# Reading a nanobody interface on a FERM domain-containing protein

The surface in question is a mixed one. It combines the strands and loops of a small domain with one stretch of helix, and it belongs to a FERM domain-containing protein. Its full modelled sequence is the target: MTRTETLRVQRYLREKFGNEDFNVKERRPSDGTAEVLLDDEFIGVVYRDEDDGEVSFAFHMTILDMDLPSTS

The binder is a nanobody, a single antibody domain that usually reads its target through three loops, CDR1, CDR2 and CDR3. The starting design is: EVQLVESGGGVVQPGGSLRLSCAASGSTISNSLMAWYRQAPGKQRELVALIFPDGYIKSADSVKGRFTISRVNAKDTVYLQMNSLRPEDTALYYCYMLRFLRGSPEDYWGQGTLVTVSS

The predicted pose of the binder on its target:
Amino acid sequence: MTRTETLRVQRYLREKFGNEDFNVKERRPSDGTAEVLLDDEFIGVVYRDEDDGEVSFAFHMTILDMDLPSTS
Amino acid sequence: EVQLVESGGGVVQPGGSLRLSCAASGSTISNSLMAWYRQAPGKQRELVALIFPDGYIKSADSVKGRFTISRVNAKDTVYLQMNSLRPEDTALYYCYMLRFLRGSPEDYWGQGTLVTVSS
Repeated sequence: MTRTETLRVQRYLREKFGNEDFNVKERRPSDGTAEVLLDDEFIGVVYRDEDDGEVSFAFHMTILDMDLPSTS
Repeated sequence: EVQLVESGGGVVQPGGSLRLSCAASGSTISNSLMAWYRQAPGKQRELVALIFPDGYIKSADSVKGRFTISRVNAKDTVYLQMNSLRPEDTALYYCYMLRFLRGSPEDYWGQGTLVTVSS
């Protein structure tokens, strides 16, 4: 992902979820992905996808079992 | 110490198939994004395919329909099935692990396994 794409995705997430604590950081080495943080905590990965000239950005959030509430 | 060891590379004719394996030690892979990258001489390393802990898969357009990533968490092993190989697929193939941890994730790279597609 480019720096411009990274900043645009960050703005989208902040607006969509109403939360200014979303941060999107480019990975190193640059590989078309970025890390998504909320309150400085890693919550997932964004990657650029292009299918037949249509660009999209997929956000994949992984929820660890240890982070789930222990009771229903 | 987390280590990733690739195997299964070799020389194959165009149209052939290979299956790459990546065995992880020092960590389970169950909570990790796993991926295969490749680097041809004089080119940048590029993503081939990735697989998330829940089994969601994304592949590069250049390999869609030909390469399939898979994972067997019980063996801490990731595979890349490569079919219909082309000379352009010749590269050093690296296993990659993004280990999801609270706060900051950790990433790890294997040393690579060479795939050569030549007639």

On the target, R27 and R28 make a loop basic, while D31, E35, E41, D49 and D67 supply negative charge. Between them lie greasy and aromatic side chains: F42, V45 and Y47 on strands, and L64 on a loop. A binder here has to satisfy charge and cover grease at once.

Everything below, poses and outcomes alike, is computed from predicted structures; nothing has been measured in a laboratory. The starting design has no reliable predicted pose. Residues are numbered by simple count along each chain, not by an antibody scheme. Each mutant is compared with the baseline, meaning the best design so far.

## The CDR2 and CDR3 loops

Q: What happens when two binder phenylalanines become leucines, F52L in CDR2 plus F100L in CDR3?

A: Predicted binding is reduced, so the starting design remains the baseline. Both substitutions keep a greasy side chain but give up an aromatic ring. Neither design has a trustworthy pose, so no contact can be blamed, and the pair doesn't show which change matters.

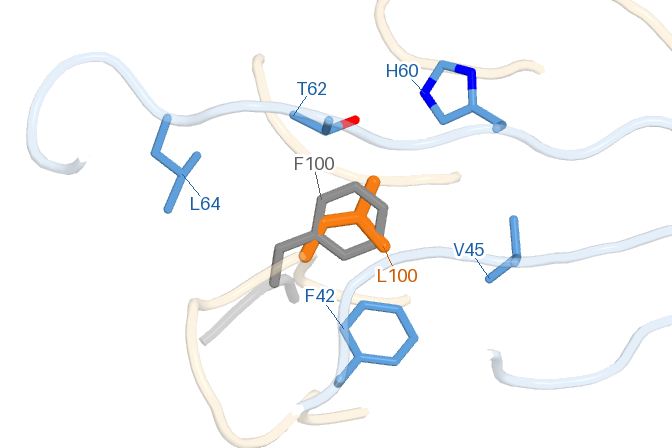
F100L, with the old side chain in gray, the new one in orange and the target's F42, V45, H60, T62 and L64 in blue. Here and below, any dashes link polar atoms that lie close in one sampled model; some don't hold up in repeat predictions, and the text doesn't count them.

Q: What if the binder takes K58F in CDR2 plus F100S in CDR3?

A: This mutant also has reduced predicted binding, and the baseline stays. K58F swaps a positive charge for an aromatic ring, while F100S swaps a ring for a small polar group. With no dependable pose before or after, the contacts can't explain the result or divide it between the two.

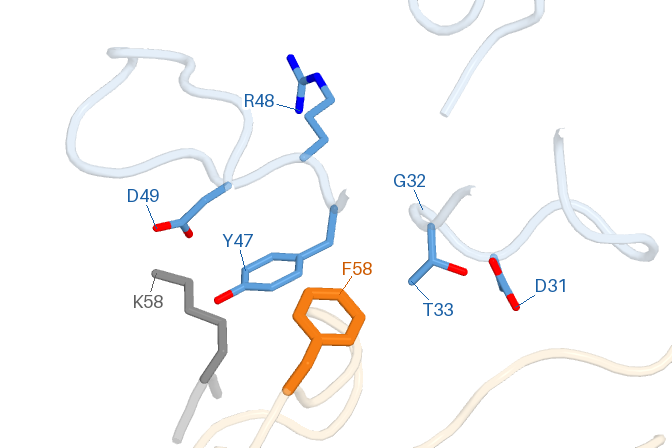
K58F, shown with the target's D31, G32, T33, Y47, R48 and D49.

Q: How does the design respond to D54L in CDR2 plus G103I in CDR3?

A: Again predicted binding is reduced, and the baseline is kept. D54L removes a negative charge; G103I puts a bulky side chain where glycine has none. Either could be costly, but the poses are too uncertain to say how.

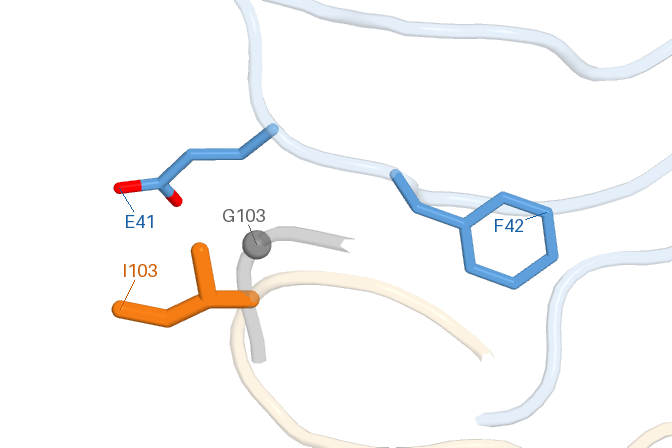
G103I, shown with the target's E41 and F42.

Q: What does F52L do in CDR2 by itself?

A: Predicted binding is reduced by this single substitution, so the baseline doesn't move. Here the loss does belong to position 52: in the starting design, leucine is a poorer choice than phenylalanine. Why is less clear, since neither version is placed reliably.

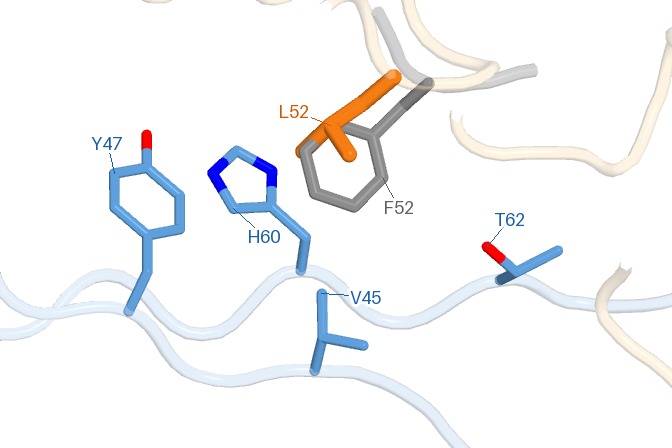
F52L, shown with the target's V45, Y47, H60 and T62.

## The CDR3 tip and the middle of CDR2

Q: What do R102T plus P105A, both in CDR3, do to the design?

A: Predicted binding is improved, and this mutant becomes the new baseline. It also has a pose worth reading. The binder's T102 hydrogen-bonds to the target's D67 on the helix and rests against it, while A105 sits against the target's F42. Threonine is small yet polar, which may suit the spot beside an acid. There is no reliable earlier pose to compare, and the two substitutions share the credit.

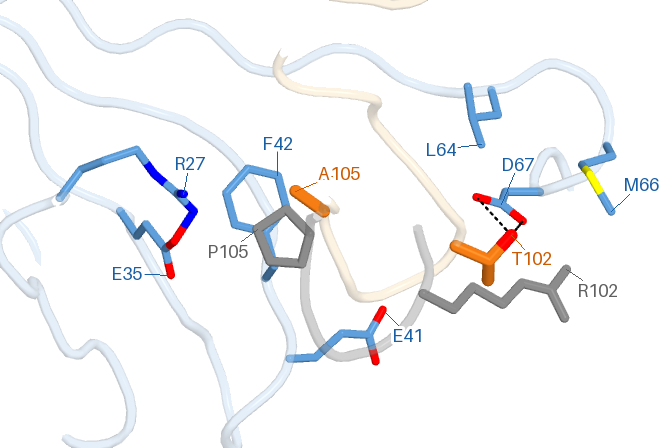
R102T and P105A, shown with the target's R27, E35, E41, F42, L64, M66 and D67.

Q: With that baseline, what does F52I in CDR2 do?

A: Predicted binding is improved once more, and F52I is carried forward. The old F52 lies against the target's V45, Y47 and H60; I52 keeps Y47 and H60 but gives up V45. Meanwhile the binder's neighbors gain contacts: L50 meets the target's D31, D54 hydrogen-bonds to Y47, and the side chain of Y56 hydrogen-bonds to the backbone of R48. The binder's F100 loses its contact with T62. Those CDR2 gains may outweigh the smaller footprint at position 52. Being smaller and aliphatic can't be the whole reason, because leucine did worse than phenylalanine in the starting design.

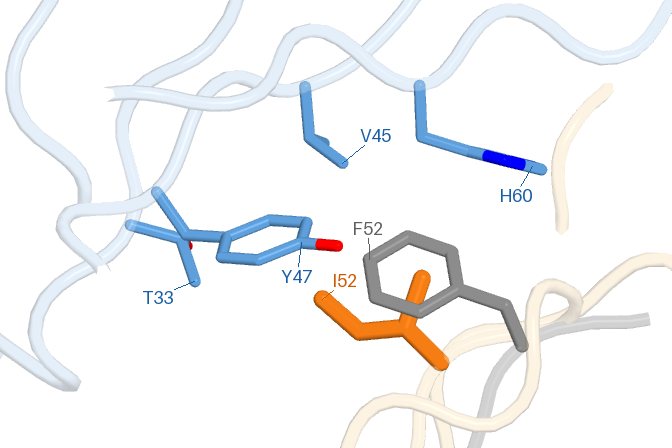
F52I, shown with the target's T33, V45, Y47 and H60.

Q: What follows from I52T in CDR2 plus Y96D in CDR3?

A: Predicted binding is greatly reduced, and the baseline stays. T52 touches only the target's H60, having lost Y47. D96 replaces a hydrogen bond to the target's R27 with salt bridges to R27 and R28, as opposite charges would suggest. Yet the whole pose shifts, and the binder's D61 ends up near the target's like-charged E50. Threonine is more polar than isoleucine, which may weaken the greasy contact, but the pair leaves the cause open.

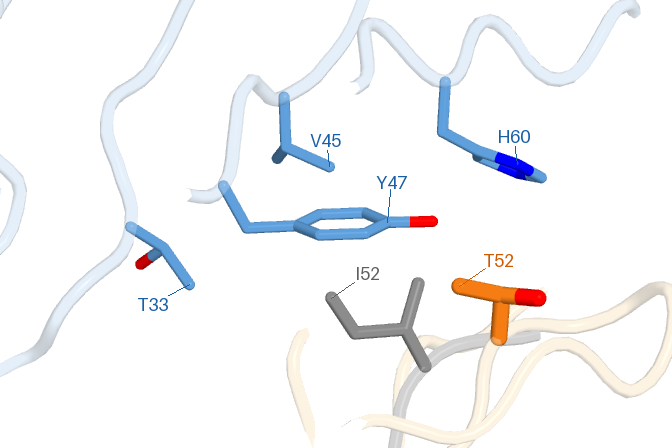
I52T, shown with the target's T33, V45, Y47 and H60.

Q: Can L50Y in CDR2 plus A105V in CDR3 add useful contact?

A: They add contact, but predicted binding is reduced and the baseline holds. Y50 reaches the target's Y47 and H60 and hydrogen-bonds to D49 and H60, whereas L50 sat against D31. V105 stays on the target's F42, just as A105 did. The pose shifts, however: the binder's D54 loses its hydrogen bond to Y47, and D61 comes up against the target's E50, acid beside acid. That repulsion may offset the new contacts. The trial can't separate the two substitutions.

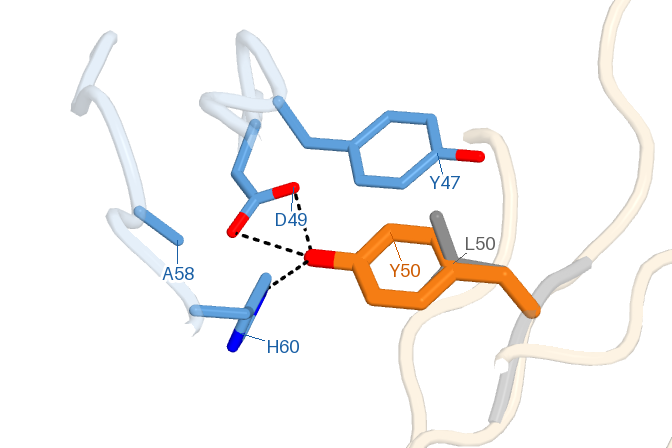
L50Y, with the old binder laid onto the new pose, beside the target's Y47, D49, A58 and H60.

## CDR3 beside the target's F42, with CDR2 alongside

Q: What does G103N do in CDR3?

A: Predicted binding is reduced, so G103 stays in the baseline. The hydrogen bond between the backbones of binder residue 103 and the target's F42 survives, and N103 adds a contact with the target's E41. The losses fall in CDR2: L50 leaves D31, D54 no longer hydrogen-bonds to Y47, and Y56 no longer hydrogen-bonds to the R48 backbone. The likely problem is the added bulk, since glycine has no side chain to accommodate.

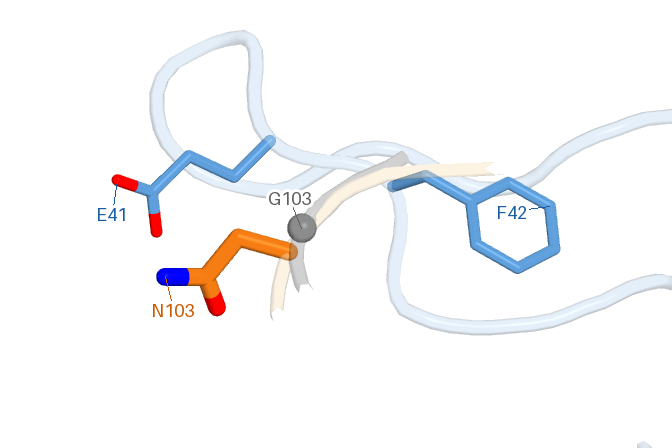
G103N, shown with the target's E41 and F42.

Q: What is the effect of F100L on its own, in the middle of CDR3?

A: Predicted binding falls sharply, and F100 is retained. In the baseline, F100 rests against the target's F42 and V45; with leucine, the model no longer gives a reliable pose at all. Leucine is greasy too, so the aromatic ring itself probably matters here.

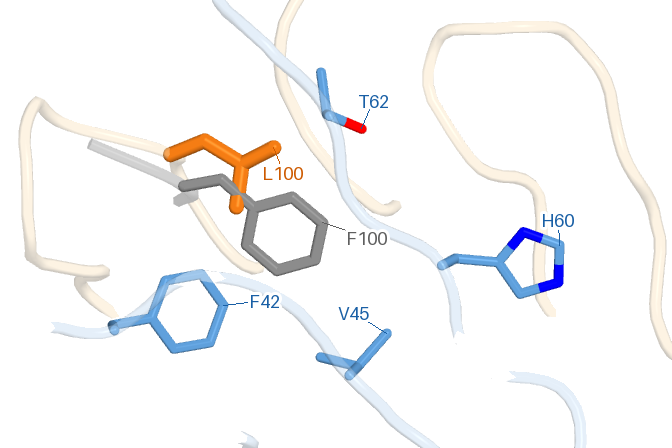
F100L, shown with the target's F42, V45, H60 and T62.

Q: What do Y56F in CDR2 plus L98F in CDR3 do together?

A: Predicted binding is improved, and the double mutant becomes the baseline. F56 loses the hydrogen bond that Y56 made to the target's R48 backbone, but it keeps Y47 and adds D49. L98 only grazed the target's R27; F98 covers R27, E35 and F42. The binder's D54 also settles against Y47. The larger aromatic surface at position 98 is a plausible contributor, though the trial doesn't isolate it from Y56F.

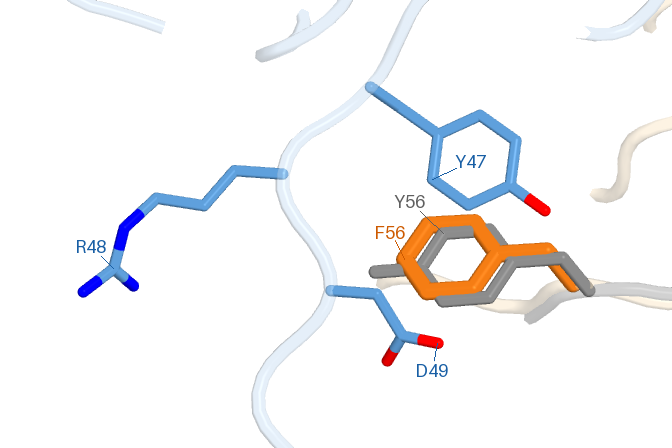
Y56F, shown with the target's Y47, R48 and D49.

Q: How does the new baseline take F98H plus S104T, both in CDR3?

A: Badly: predicted binding is much reduced, and the baseline is unchanged. The reliable pose disappears, and with it F98's contacts with the target's R27, E35 and F42. Histidine is more polar than phenylalanine and so less suited to a greasy neighbor such as F42. S104, which had only a slight contact with F42, changed at the same time, so the loss can't be pinned on either.

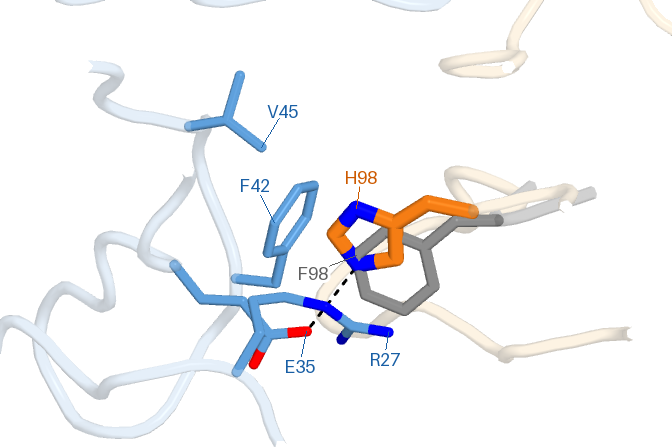
F98H, shown with the target's R27, E35, F42 and V45.

Q: What about S104R alone in CDR3?

A: This single substitution leaves predicted binding greatly reduced, so S104 remains. Serine makes only a glancing contact with the target's F42, yet replacing it costs the design its dependable pose. Arginine is long and charged, which probably makes it hard to fit beside an aromatic ring in this tight stretch of loop.

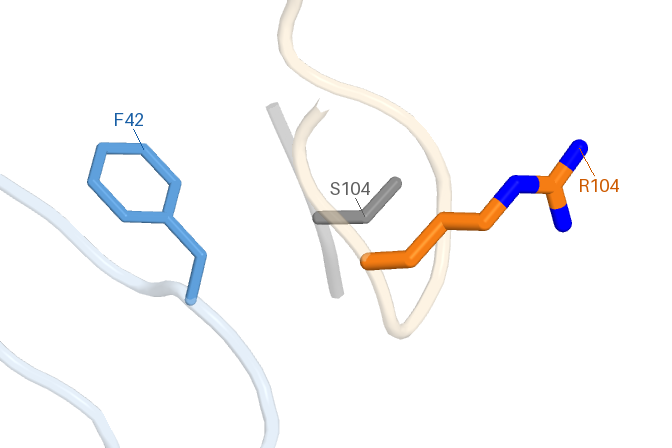
S104R, shown with the target's F42.

## The CDR2 rim and the center of the binding face

Q: What do F56M plus K58R, both in CDR2, change?

A: Predicted binding is strongly reduced, and the baseline stays. F56 had covered the target's Y47 and D49, and the side chain of K58 had hydrogen-bonded to the backbone of D31; the mutant has no reliable pose. K58R preserves the positive charge, so charge alone doesn't secure the interface. F56M gives up an aromatic ring, a possible cause, but the two substitutions were made together.

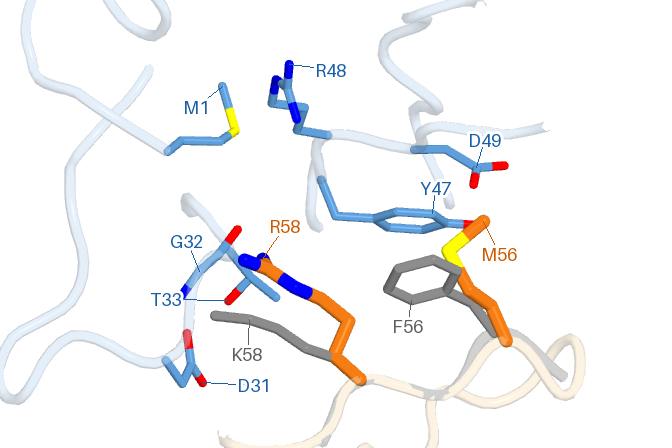
K58R and F56M, laid onto the earlier design's pose, beside the target's M1, D31, G32, T33, Y47, R48 and D49.

Q: What happens with L33N in CDR1 plus F100L in CDR3?

A: Predicted binding is greatly reduced, and neither substitution is kept. L33 made only slight contact with the target's D31 and T33, while F100 lay on F42 and V45. The dependable pose is lost. F100L had the same effect alone in the previous baseline, so it may account for much of this; what L33N adds is unknown.

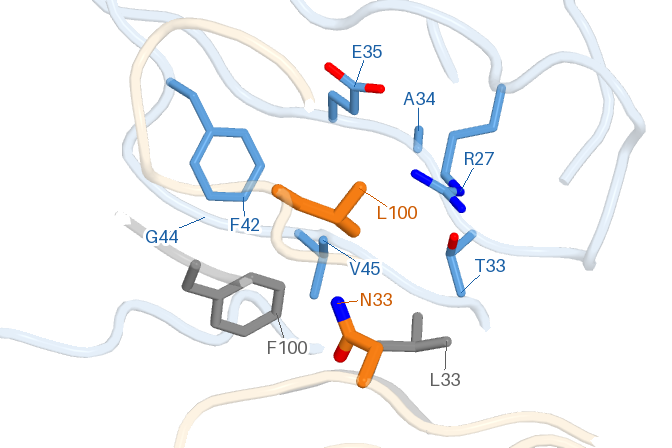
F100L and L33N, laid onto the earlier design's pose, beside the target's R27, T33, A34, E35, F42, G44 and V45.

## The base and tip of CDR3

Q: What does Y96D do by itself at the base of CDR3?

A: Predicted binding is improved, and D96 joins the baseline. Y96 had hydrogen-bonded to the target's R27, whereas D96 hardly contacts it. Instead, the binder's nearby D107 forms a salt bridge with R27. More negative charge beside a basic loop is a reasonable explanation. The same substitution appeared earlier in a losing pair with I52T, so its value may depend on its surroundings.

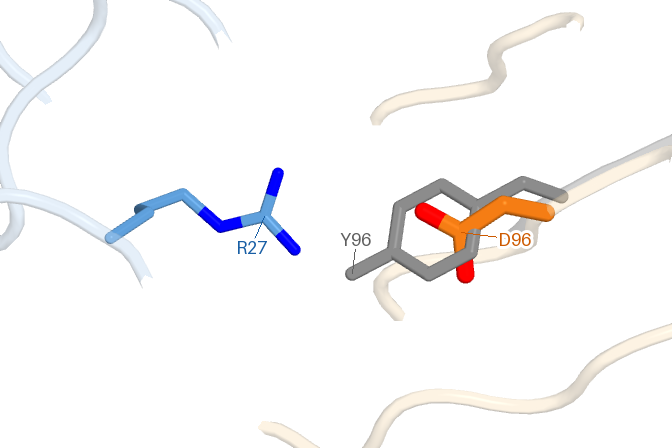
Y96D, shown with the target's R27.

Q: What if D96W is combined with T102A, both in CDR3?

A: Predicted binding drops steeply, and the baseline stands. The mutant has no trustworthy pose. D96W removes a negative charge near the target's R27, and T102A removes the polar group that hydrogen-bonded to D67. Either loss could hurt, and the trial doesn't separate them.

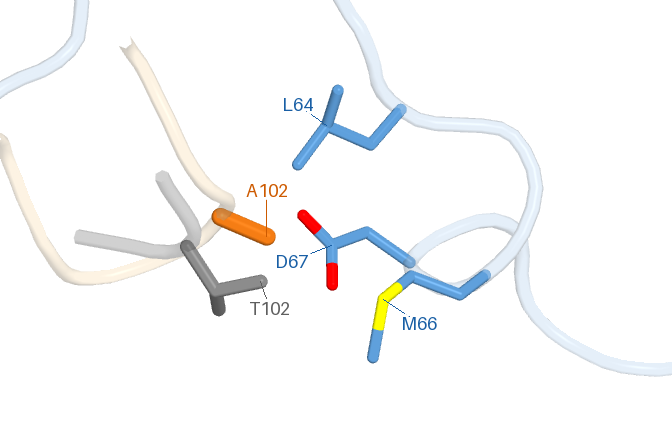
T102A, laid onto the earlier design's pose, beside the target's L64, M66 and D67.

Q: Finally, what do L101Y plus S104R do at the CDR3 tip?

A: Predicted binding is much reduced, and the baseline is kept, although this mutant does retain a readable pose. Y101 gains real contact with the target's T62 and L64, which L101 only brushed, and R104 still just grazes F42. Elsewhere, the binder's N31 loses L64, I52 loses H60 and D54 loses its packing on Y47. The added contacts evidently don't compensate in the prediction, and the contacts alone don't explain so large a drop.

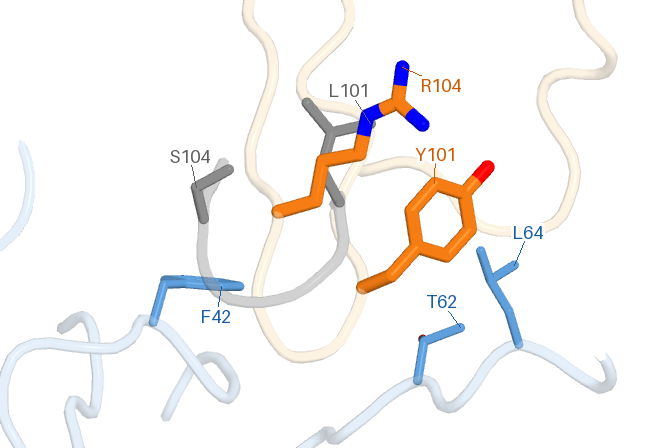
L101Y and S104R, shown with the target's F42, T62 and L64.

## The finished interface

The best design carries F52I, Y56F, Y96D, L98F, R102T and P105A. Its predicted binding is far better than the starting design's, with moderate confidence in the modelled interface. The final sequence is: EVQLVESGGGVVQPGGSLRLSCAASGSTISNSLMAWYRQAPGKQRELVALIIPDGFIKSADSVKGRFTISRVNAKDTVYLQMNSLRPEDTALYYCDMFRFLTGSAEDYWGQGTLVTVSS

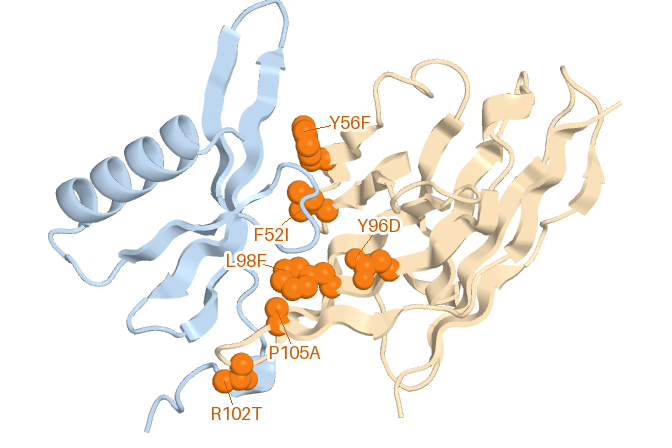
The whole final complex, with the target in pale blue, the binder in pale orange and the side chains that differ from the start as orange spheres.

## What this target wants from a binder

The predictions favor an aromatic core in CDR3. F100 covers the target's F42 and V45, and leucine fails there even as a lone substitution. F98 spreads over R27, E35 and F42; it arrived in a winning pair and left in a losing one, so the case for it is good but not isolated.

Around that core, small residues look best. G103 pairs its backbone with F42, and both larger replacements tried there did worse, though only asparagine was tested alone. S104 should stay small, with arginine the clearest thing to avoid. A105 fits against F42, but its benefit was never separated from that of its partners.

Charge should answer charge. Acids at positions 96 and 107 suit the target's basic R27, with Y96D helpful alone in the later baseline. T102 offers D67 a small polar partner, a role supported only by paired substitutions.

In CDR2, the predictions favor isoleucine at position 52 over phenylalanine, against Y47 and H60. Leucine lost to phenylalanine in the starting design, and threonine fared badly in a pair. F56 on Y47 and D49, K58 on the D31 backbone and D54 on Y47 complete the rim, each backed only by paired trials. Finally, new contacts are worth little if they disturb old ones: a shifted pose can bring the binder's D61 up against the target's E50.